Interviewer: The target is an archaeal Roadblock/LAMTOR2 domain-containing protein.

Target sequence: MYFQGVDMLQRLLATFGRIDGVQAAAVVDVDMNEIATFLTPELKGLQISHGLSDSLRETGRAASQASLGELQQFWVESESGNLILAPLSGGFTLFVSSQGTSNIGRLRHEVQARTSVIEDLLR

Starting binder: MEKFRFETEGEEEEKIVEALERIARFLLDSDPDVRKIGFEVRNDDNSVVKEAVVVIVKDDDTLPVEAFIRKRRR

Co-folded model of the target and the binder:
């Protein structure tokens, strides 16, 4: 089951590649181990730092402590590229990166659309 | 040193902006090209979605900075 779920997860992540500007999509665990990854052919590897994972957790804690709700997404827009992080159940994180000129609003929508299916595949 | 400018509409939003400011400073140490950060939260009844967006303005960028939290309609 878990092996089959990882294969389907890999194929689901690959569908991000059809979105204009997407460079990478990955699911990582709490230790930053890559459970599944999609990269464009030009990339050698995924560049997710522990600093970004810590920032996601700190933001989620701040939102919860302020009684604002449960964190759904955290994103960064940069001249060097865009990055969306979505916390998933079980301590996993969905990471999606794209070119700096990409439409981040569309990408955020596409991430939200796939979140629960990805979580189902990780069970 | 880059200058951050934040505008908030409430005390709870100020706490979130303060957290985002710490995160932005961390990110700028790693990637000086960061221009904007944001996050989206959903409350327990799933009927209200809030979004906080913070625009980072550097001294050499003259664009106005607005930080705001929006409620998203269902």
């Amino acid at each position: 089951m878990y092996f089959q779920g990882v294969d389907m997860l890999q194929r689901l992540l690959a569908t991000f590649g059809r979105i204009d500007g997407v460079q990478a999509a990955a699911v990582v665990d709490v230790d930053m181990n890559e459970i599944a990854t999609f990269l464009t052919p030009e990339l050698k590897g995924l560049q997710i730092s522990h600093g970004l994972s810590d920032s996601l957790r700190e933001t989620g804690r701040a939102a919860s402590q302020a009684s604002l709700g449960e964190l759904q997404q955290f994103w960064v827009e940069s001249e060097s590229g865009n990055l969306i992080l979505a916390p998933l159940s079980g301590g996993f994180t969905l990471f999606v990166s794209s070119q700096g000129t990409s439409n981040i609003g569309r990408l955020r929508h596409e991430v939200q659309a796939r979140t629960s299916v990805i979580e189902d595949l990780l069970r | 040193m880059e200058k951050f400018r934040f505008e908030t509409e409430g005390e709870e939003e100020e706490k979130i902006v303060e957290a985002l400011e710490r995160i932005a400073r961390f990110l700028l140490d790693s990637d000086p090209d960061v221009r904007k950060i944001g996050f989206e939260v959903r409350n327990d009844d799933n009927s209200v979605v809030k979004e906080a967006v913070v625009v980072i303005v550097k001294d050499d960028d003259t664009l106005p900075v607005e930080a705001f939290i929006r409620k998203r309609r269902r």

Designer: All structures and outcomes here are computed predictions about the interface, not measurements.

Interviewer: What does the binder swap I37E do?

Designer: Predicted affinity decreases sharply. I37, in the binder's second strand, rests against target V76, and the mutant cannot be placed reliably on the target. Burying a charge against valine is probably costly.

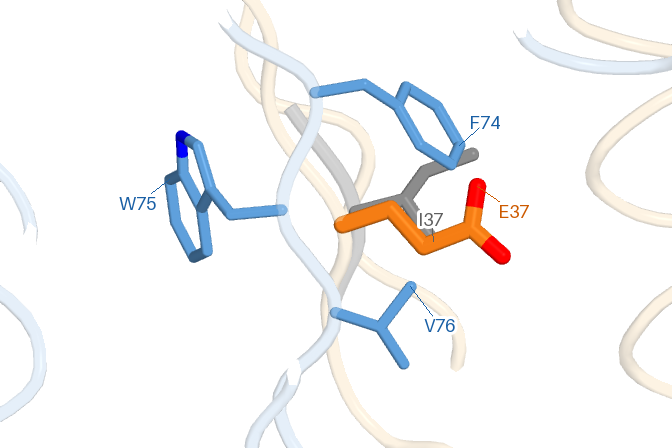
I37E near target F74, W75 and V76, with the old side chain gray, the new one orange and target residues blue. Here and below, any dashes link polar atoms that lie close in one sampled model; a bond that most other predictions lack is treated as absent in the text.

Interviewer: And K50E, in the third strand?

Designer: It ranks about the same. Lysine grazes target L68 and glutamate lies more fully against it, without evident benefit.

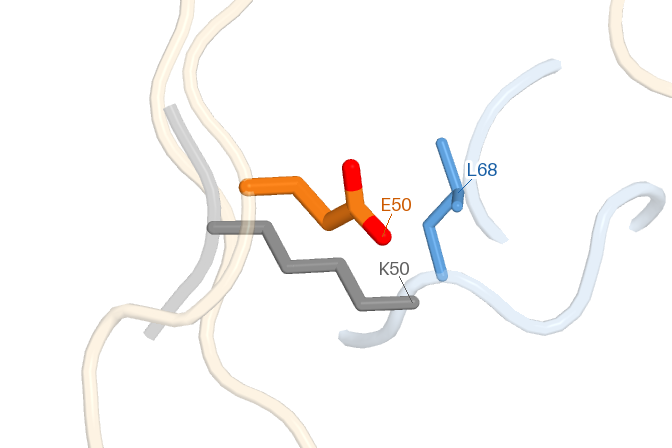
K50E beside target L68.

Interviewer: What about I16M, F26V, D33E and A52T together?

Designer: Predicted binding is essentially unchanged. In the binder's helix, M16 still meets target A62, A63 and L68, while V26 gives up target G51. Loop residue E33 keeps the backbone hydrogen bonds to target S78 and E79, and T52 only brushes target W75.

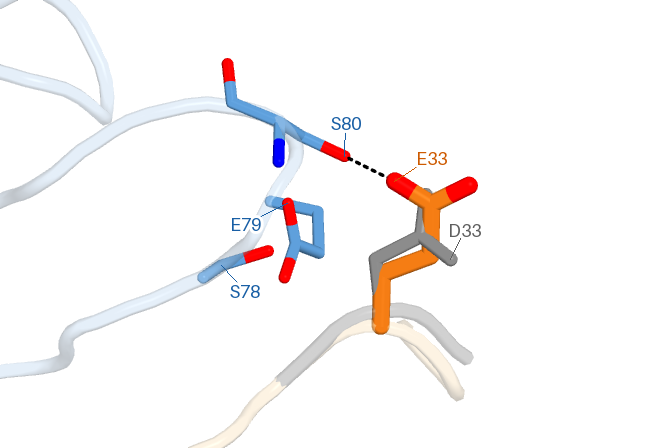
D33E with target S78, E79 and S80.

Interviewer: How do D33K, F39V and K58R fare?

Designer: Predicted affinity increases, making this the best design so far. K33 turns a like-charge pairing with target E79 into a salt bridge. The smaller V39 keeps target L71 but loses T59 and F74, while binder L20 and I37 now reach that phenylalanine. R58 lies off the interface. The charge reversal may help, but no swap is isolated.

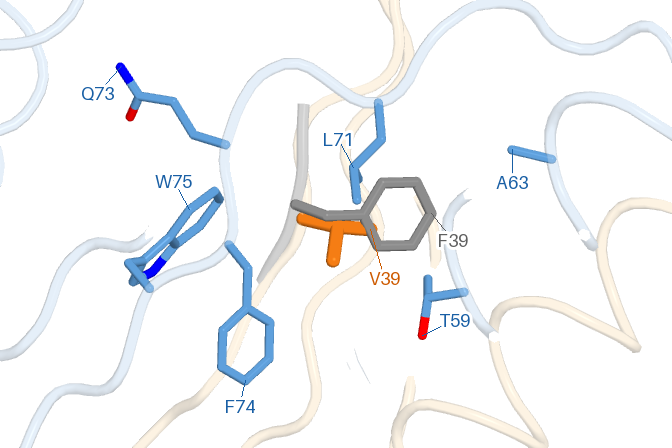
F39V among target T59, L71 and F74.

Interviewer: Building on that, what does E40L do?

Designer: The ranking hardly moves. Leucine keeps the strand's backbone bonds to target Q72 and Q73 and adds packing on Q73, but loses the salt bridge to target R108. Binder K33 loses its bridge too. Gains and losses may cancel, and the swap is set aside.

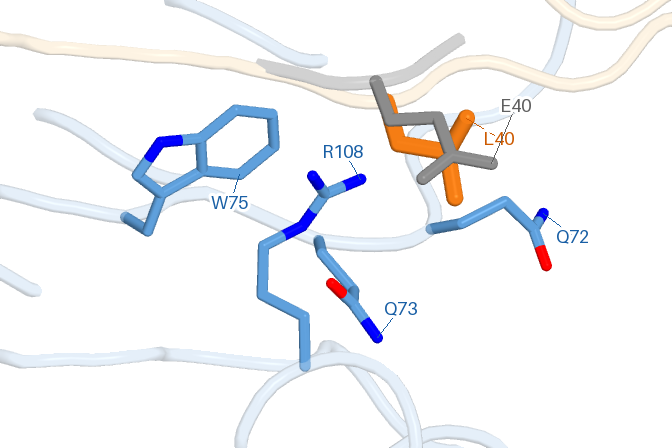
E40L near target Q72, Q73 and R108.

Interviewer: And I16E, A19F, V39F and R42K?

Designer: Predicted affinity stays about level. E16 largely withdraws from target A63 and L68, which F19 now covers, perhaps compensating. F39 regains target F74, and K42 preserves arginine's contacts, but binder R22 loses its salt bridge to target E58.

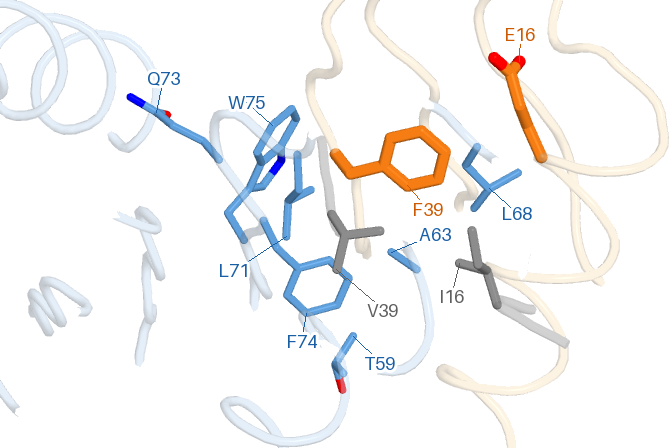
V39F and I16E with target A63, L68, L71 and F74.

Interviewer: What happens with E12F, V34N, K50F and E51W?

Designer: They are predicted to destabilize the complex severely, leaving no dependable binding arrangement. V34 had covered target V76, E51 had paired with target R108, and E12 and K50 had touched target L68. A polar group at a greasy spot and a lost charge pair are both plausible causes.

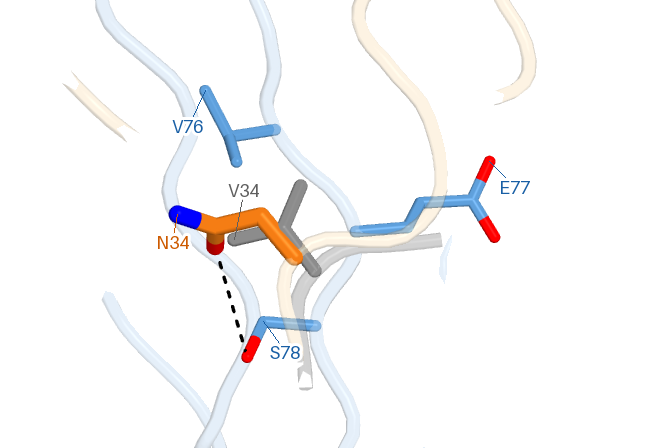
V34N beside target V76, E77 and S78.

Interviewer: How about A19V, F26L and V41L?

Designer: This mutant ranks roughly level with the best design so far. V19 reaches target E58 and T59, L26 merely skims target S55, and L41 loses target G69 while keeping its other neighbours. These hydrophobic exchanges bring no net gain.

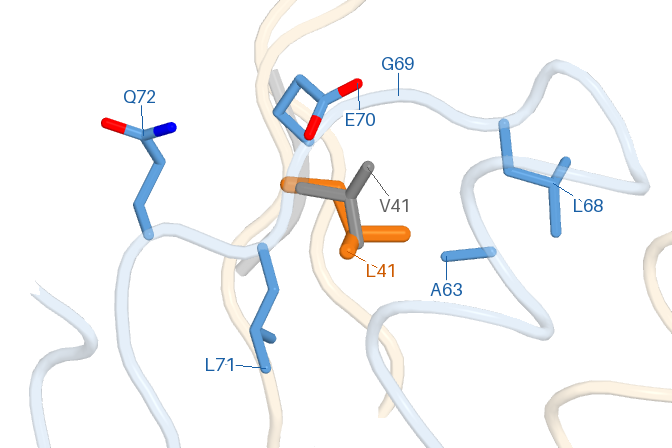
V41L among target A63, L68, G69 and L71.

Interviewer: What comes of T8A, A19T, F26R and E40L?

Designer: Predicted binding is stronger, and all four carry forward. Where F26 hardly met the target, R26 hydrogen-bonds to its S55 and forms a salt bridge with its E58. T19 settles against target E58, T59 and A62, while A8 makes no lasting contact. L40 again trades target R108 for Q73 packing. Since E40L alone is neutral, the new helix contacts are a likely explanation, though their shares are unknown.

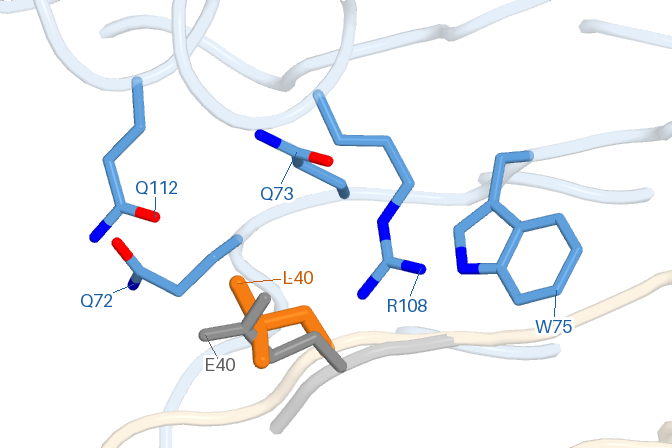
E40L with target Q72, Q73, W75 and R108.

Interviewer: From there, what does I23V do?

Designer: Predicted affinity is little changed, so isoleucine stays. The shorter valine still reaches from the helix to target S55 and F74, although binder K15 slips off target Q65.

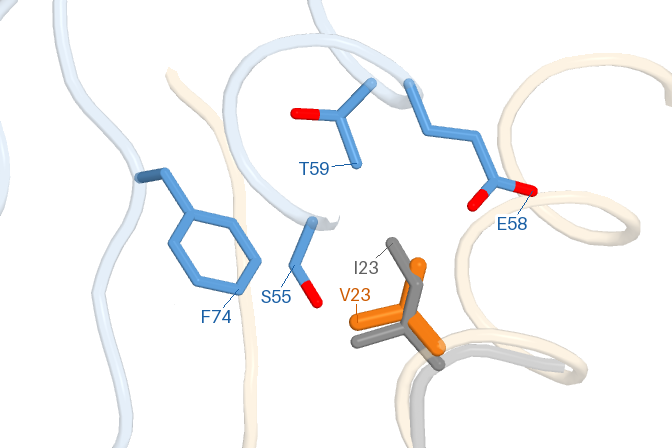
I23V near target S55, T59 and F74.

Interviewer: And K36R, in the second strand?

Designer: It is predicted to stabilize the complex, giving a new best design so far. Both residues lie against target W75 and E77 and bond to the backbone of E77. Arginine's flat guanidinium group may suit tryptophan, but the unchanged contacts don't explain the gain.

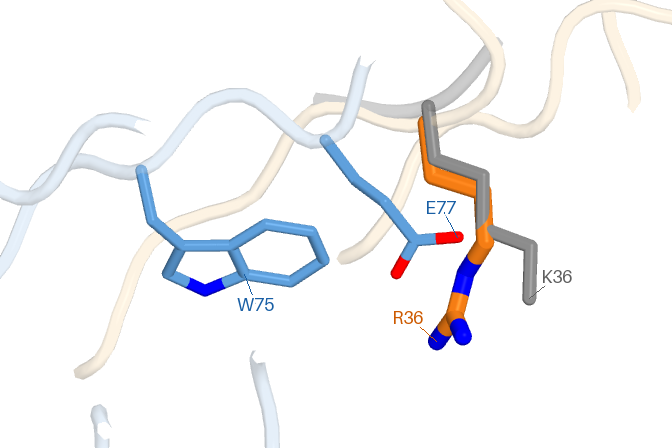
K36R beside target W75 and E77.

Interviewer: What about E13S, L27V, K33Q and I37V?

Designer: That mutant ranks far lower. S13 lets go of target A66 and L68. V27 and V37 both leave target V76, for L52 and F74 respectively, and Q33 exchanges a bond to target S78 for one to S80. Uncovering V76 may matter, though the swaps can't be separated.

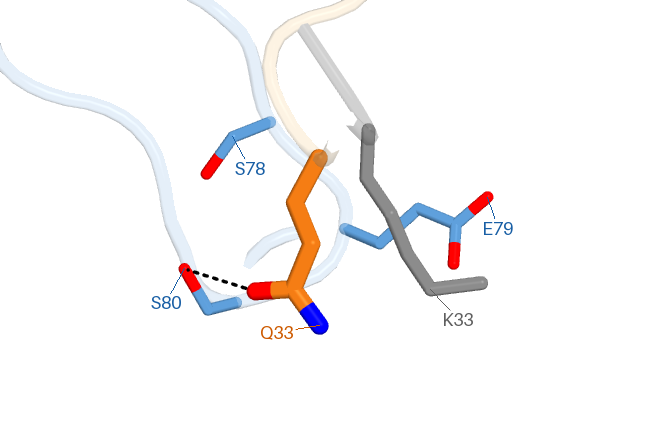
K33Q with target S78, E79 and S80.

Interviewer: How does I16F fare?

Designer: Predicted binding is weaker. The ring keeps target A62, A63 and L68 and adds T59, but binder T19 loses that threonine, and binder R35 loses its salt bridge to target E77. The extra bulk may shift how the binder sits.

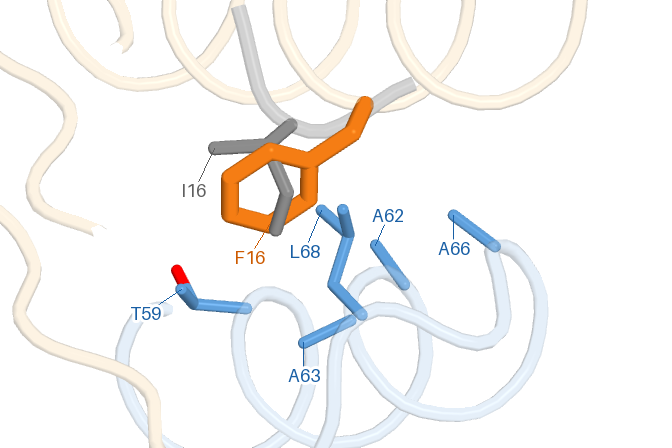
I16F among target T59, A62, A63 and L68.

Interviewer: What does I23V do with R36 in place?

Designer: Here it ranks lower. Valine again keeps target S55 and F74, and binder R35 stops packing against target E77. The contacts don't clearly explain why a previously neutral swap now has a cost.

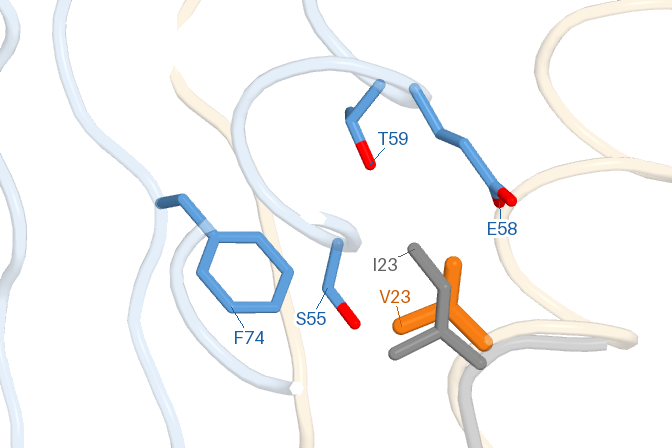
I23V with target S55, E58, T59 and F74.

Interviewer: And L20K, R26K, D31T and R42K?

Designer: Predicted affinity decreases steeply, and no trustworthy complex emerges. L20 had leaned on target F74, R26 had engaged target S55 and E58, and D31 had hydrogen-bonded to target S78 and S80. A buried lysine or disrupted polar contacts could be responsible. R42K, seen earlier in a neutral mutant, is less suspect.

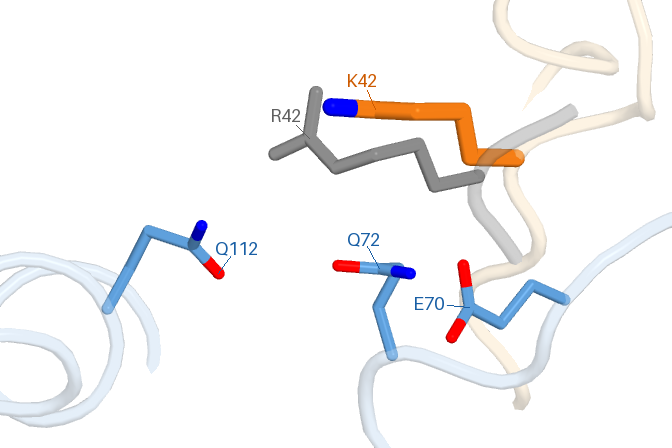
R42K near target E70, Q72 and Q112.

Interviewer: What about R36I?

Designer: It is predicted to destabilize the complex. Isoleucine keeps the backbone bond to target E77 but misses W75, and neighbouring binder R35 loses its salt bridge. Lysine and arginine both reach the tryptophan, so length, positive charge or both seem useful here.

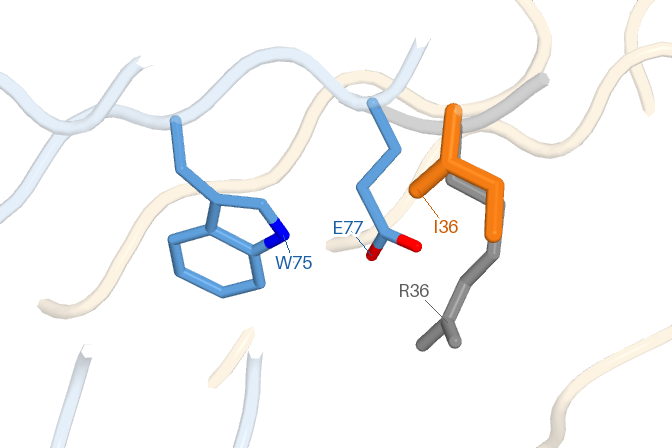
R36I beside target W75 and E77.

Interviewer: How do E11K, K15I, V41P and V53I turn out?

Designer: The mutant ranks lower. K11 loses target L68, I15 moves from target Q65 and A66 to A62, and I53 leaves target W75. P41 gains a backbone bond to target Q72 but gives up A63 and G69. Proline often distorts strands, though any of these losses could contribute.

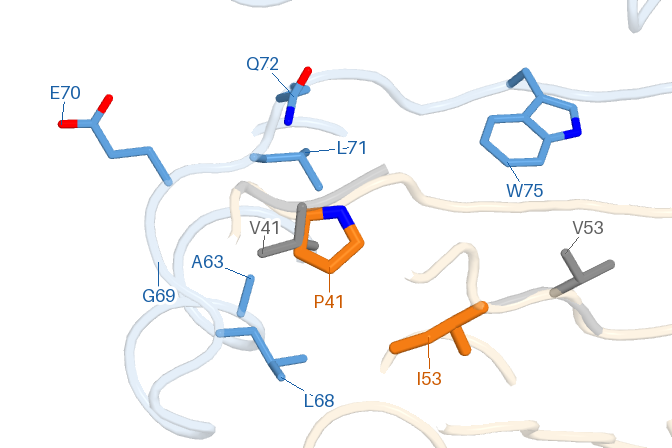
V41P and V53I with target A63, L68, Q72 and W75.

Interviewer: What happens with L20V, R26W, K33E and V53E?

Designer: Predicted binding is much weaker. V20 no longer reaches target F74, W26 forfeits target S55 and E58, and E33 puts a negative charge near target E79. E53 trades target W75 for a salt bridge with R108, apparently too little to compensate.

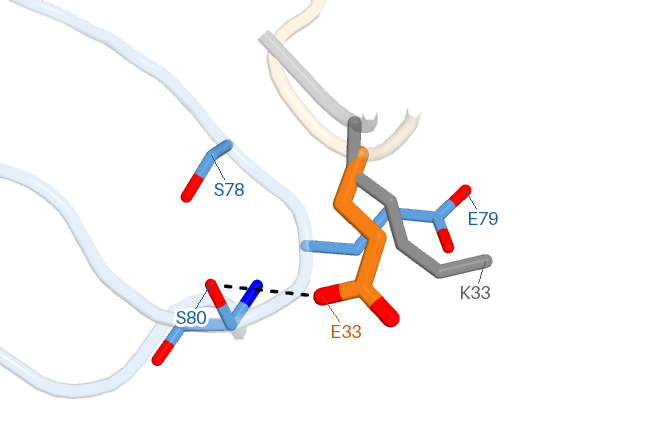
K33E near target S78, E79 and S80.

Interviewer: And T19R, I37W, G38Y and V53F?

Designer: This ranks far lower, with the binder's placement uncertain. T19 had rested on the target's helix, I37 on its V76 and V53 on its W75, whose backbone paired with binder G38. Every replacement is larger, so crowding is a reasonable guess.

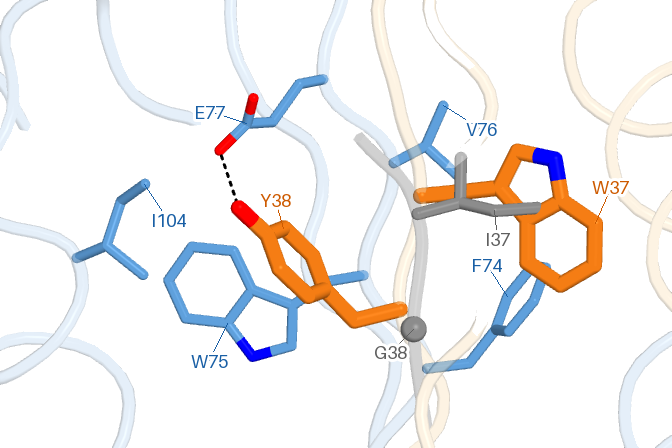
G38Y and I37W among target F74, W75 and V76.

Interviewer: Which design is best overall?

Designer: The one carrying T8A, A19T, F26R, D33K, K36R, F39V, E40L and K58R. It ranks far higher than the start, and its interface is predicted with confidence.

Its sequence: MEKFRFEAEGEEEEKIVETLERIARRLLDSDPKVRRIGVLVRNDDNSVVKEAVVVIVRDDDTLPVEAFIRKRRR

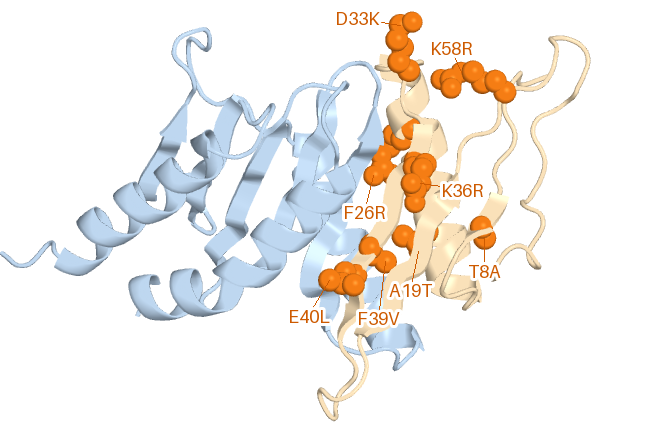
The whole final complex, with the target pale blue, the binder pale orange and side chains that differ from the start as orange spheres.

Interviewer: So what does this target want from a binder?

Designer: The predictions favor a binder strand and adjoining loop, positions 33 to 42, pairing backbone to backbone along target E70 to E79. Around it they favor moderately sized hydrophobic side chains: binder L27, V34 and I37 on target V76; binder L20, I23 and V39 on target F74; and binder I16 and V41 on target A63 and L68.

At the edges they favor positive residues near the target's glutamates: binder R22 and R26 at E58, and binder K33, R35 and R36 along E77 and E79. Of these, only R36, which also lies on target W75, shows its benefit in isolation. Binder D31 supplies hydrogen bonds to target S78 and S80, and binder E51 pairs with target R108.

Single swaps argue against glutamate at binder position 37, phenylalanine at 16, isoleucine at 36 and, less consistently, valine at 23. More tentatively, the combined mutants suggest avoiding polar residues at 20 and 34, proline at 41, and bulky rings at 37 and 38.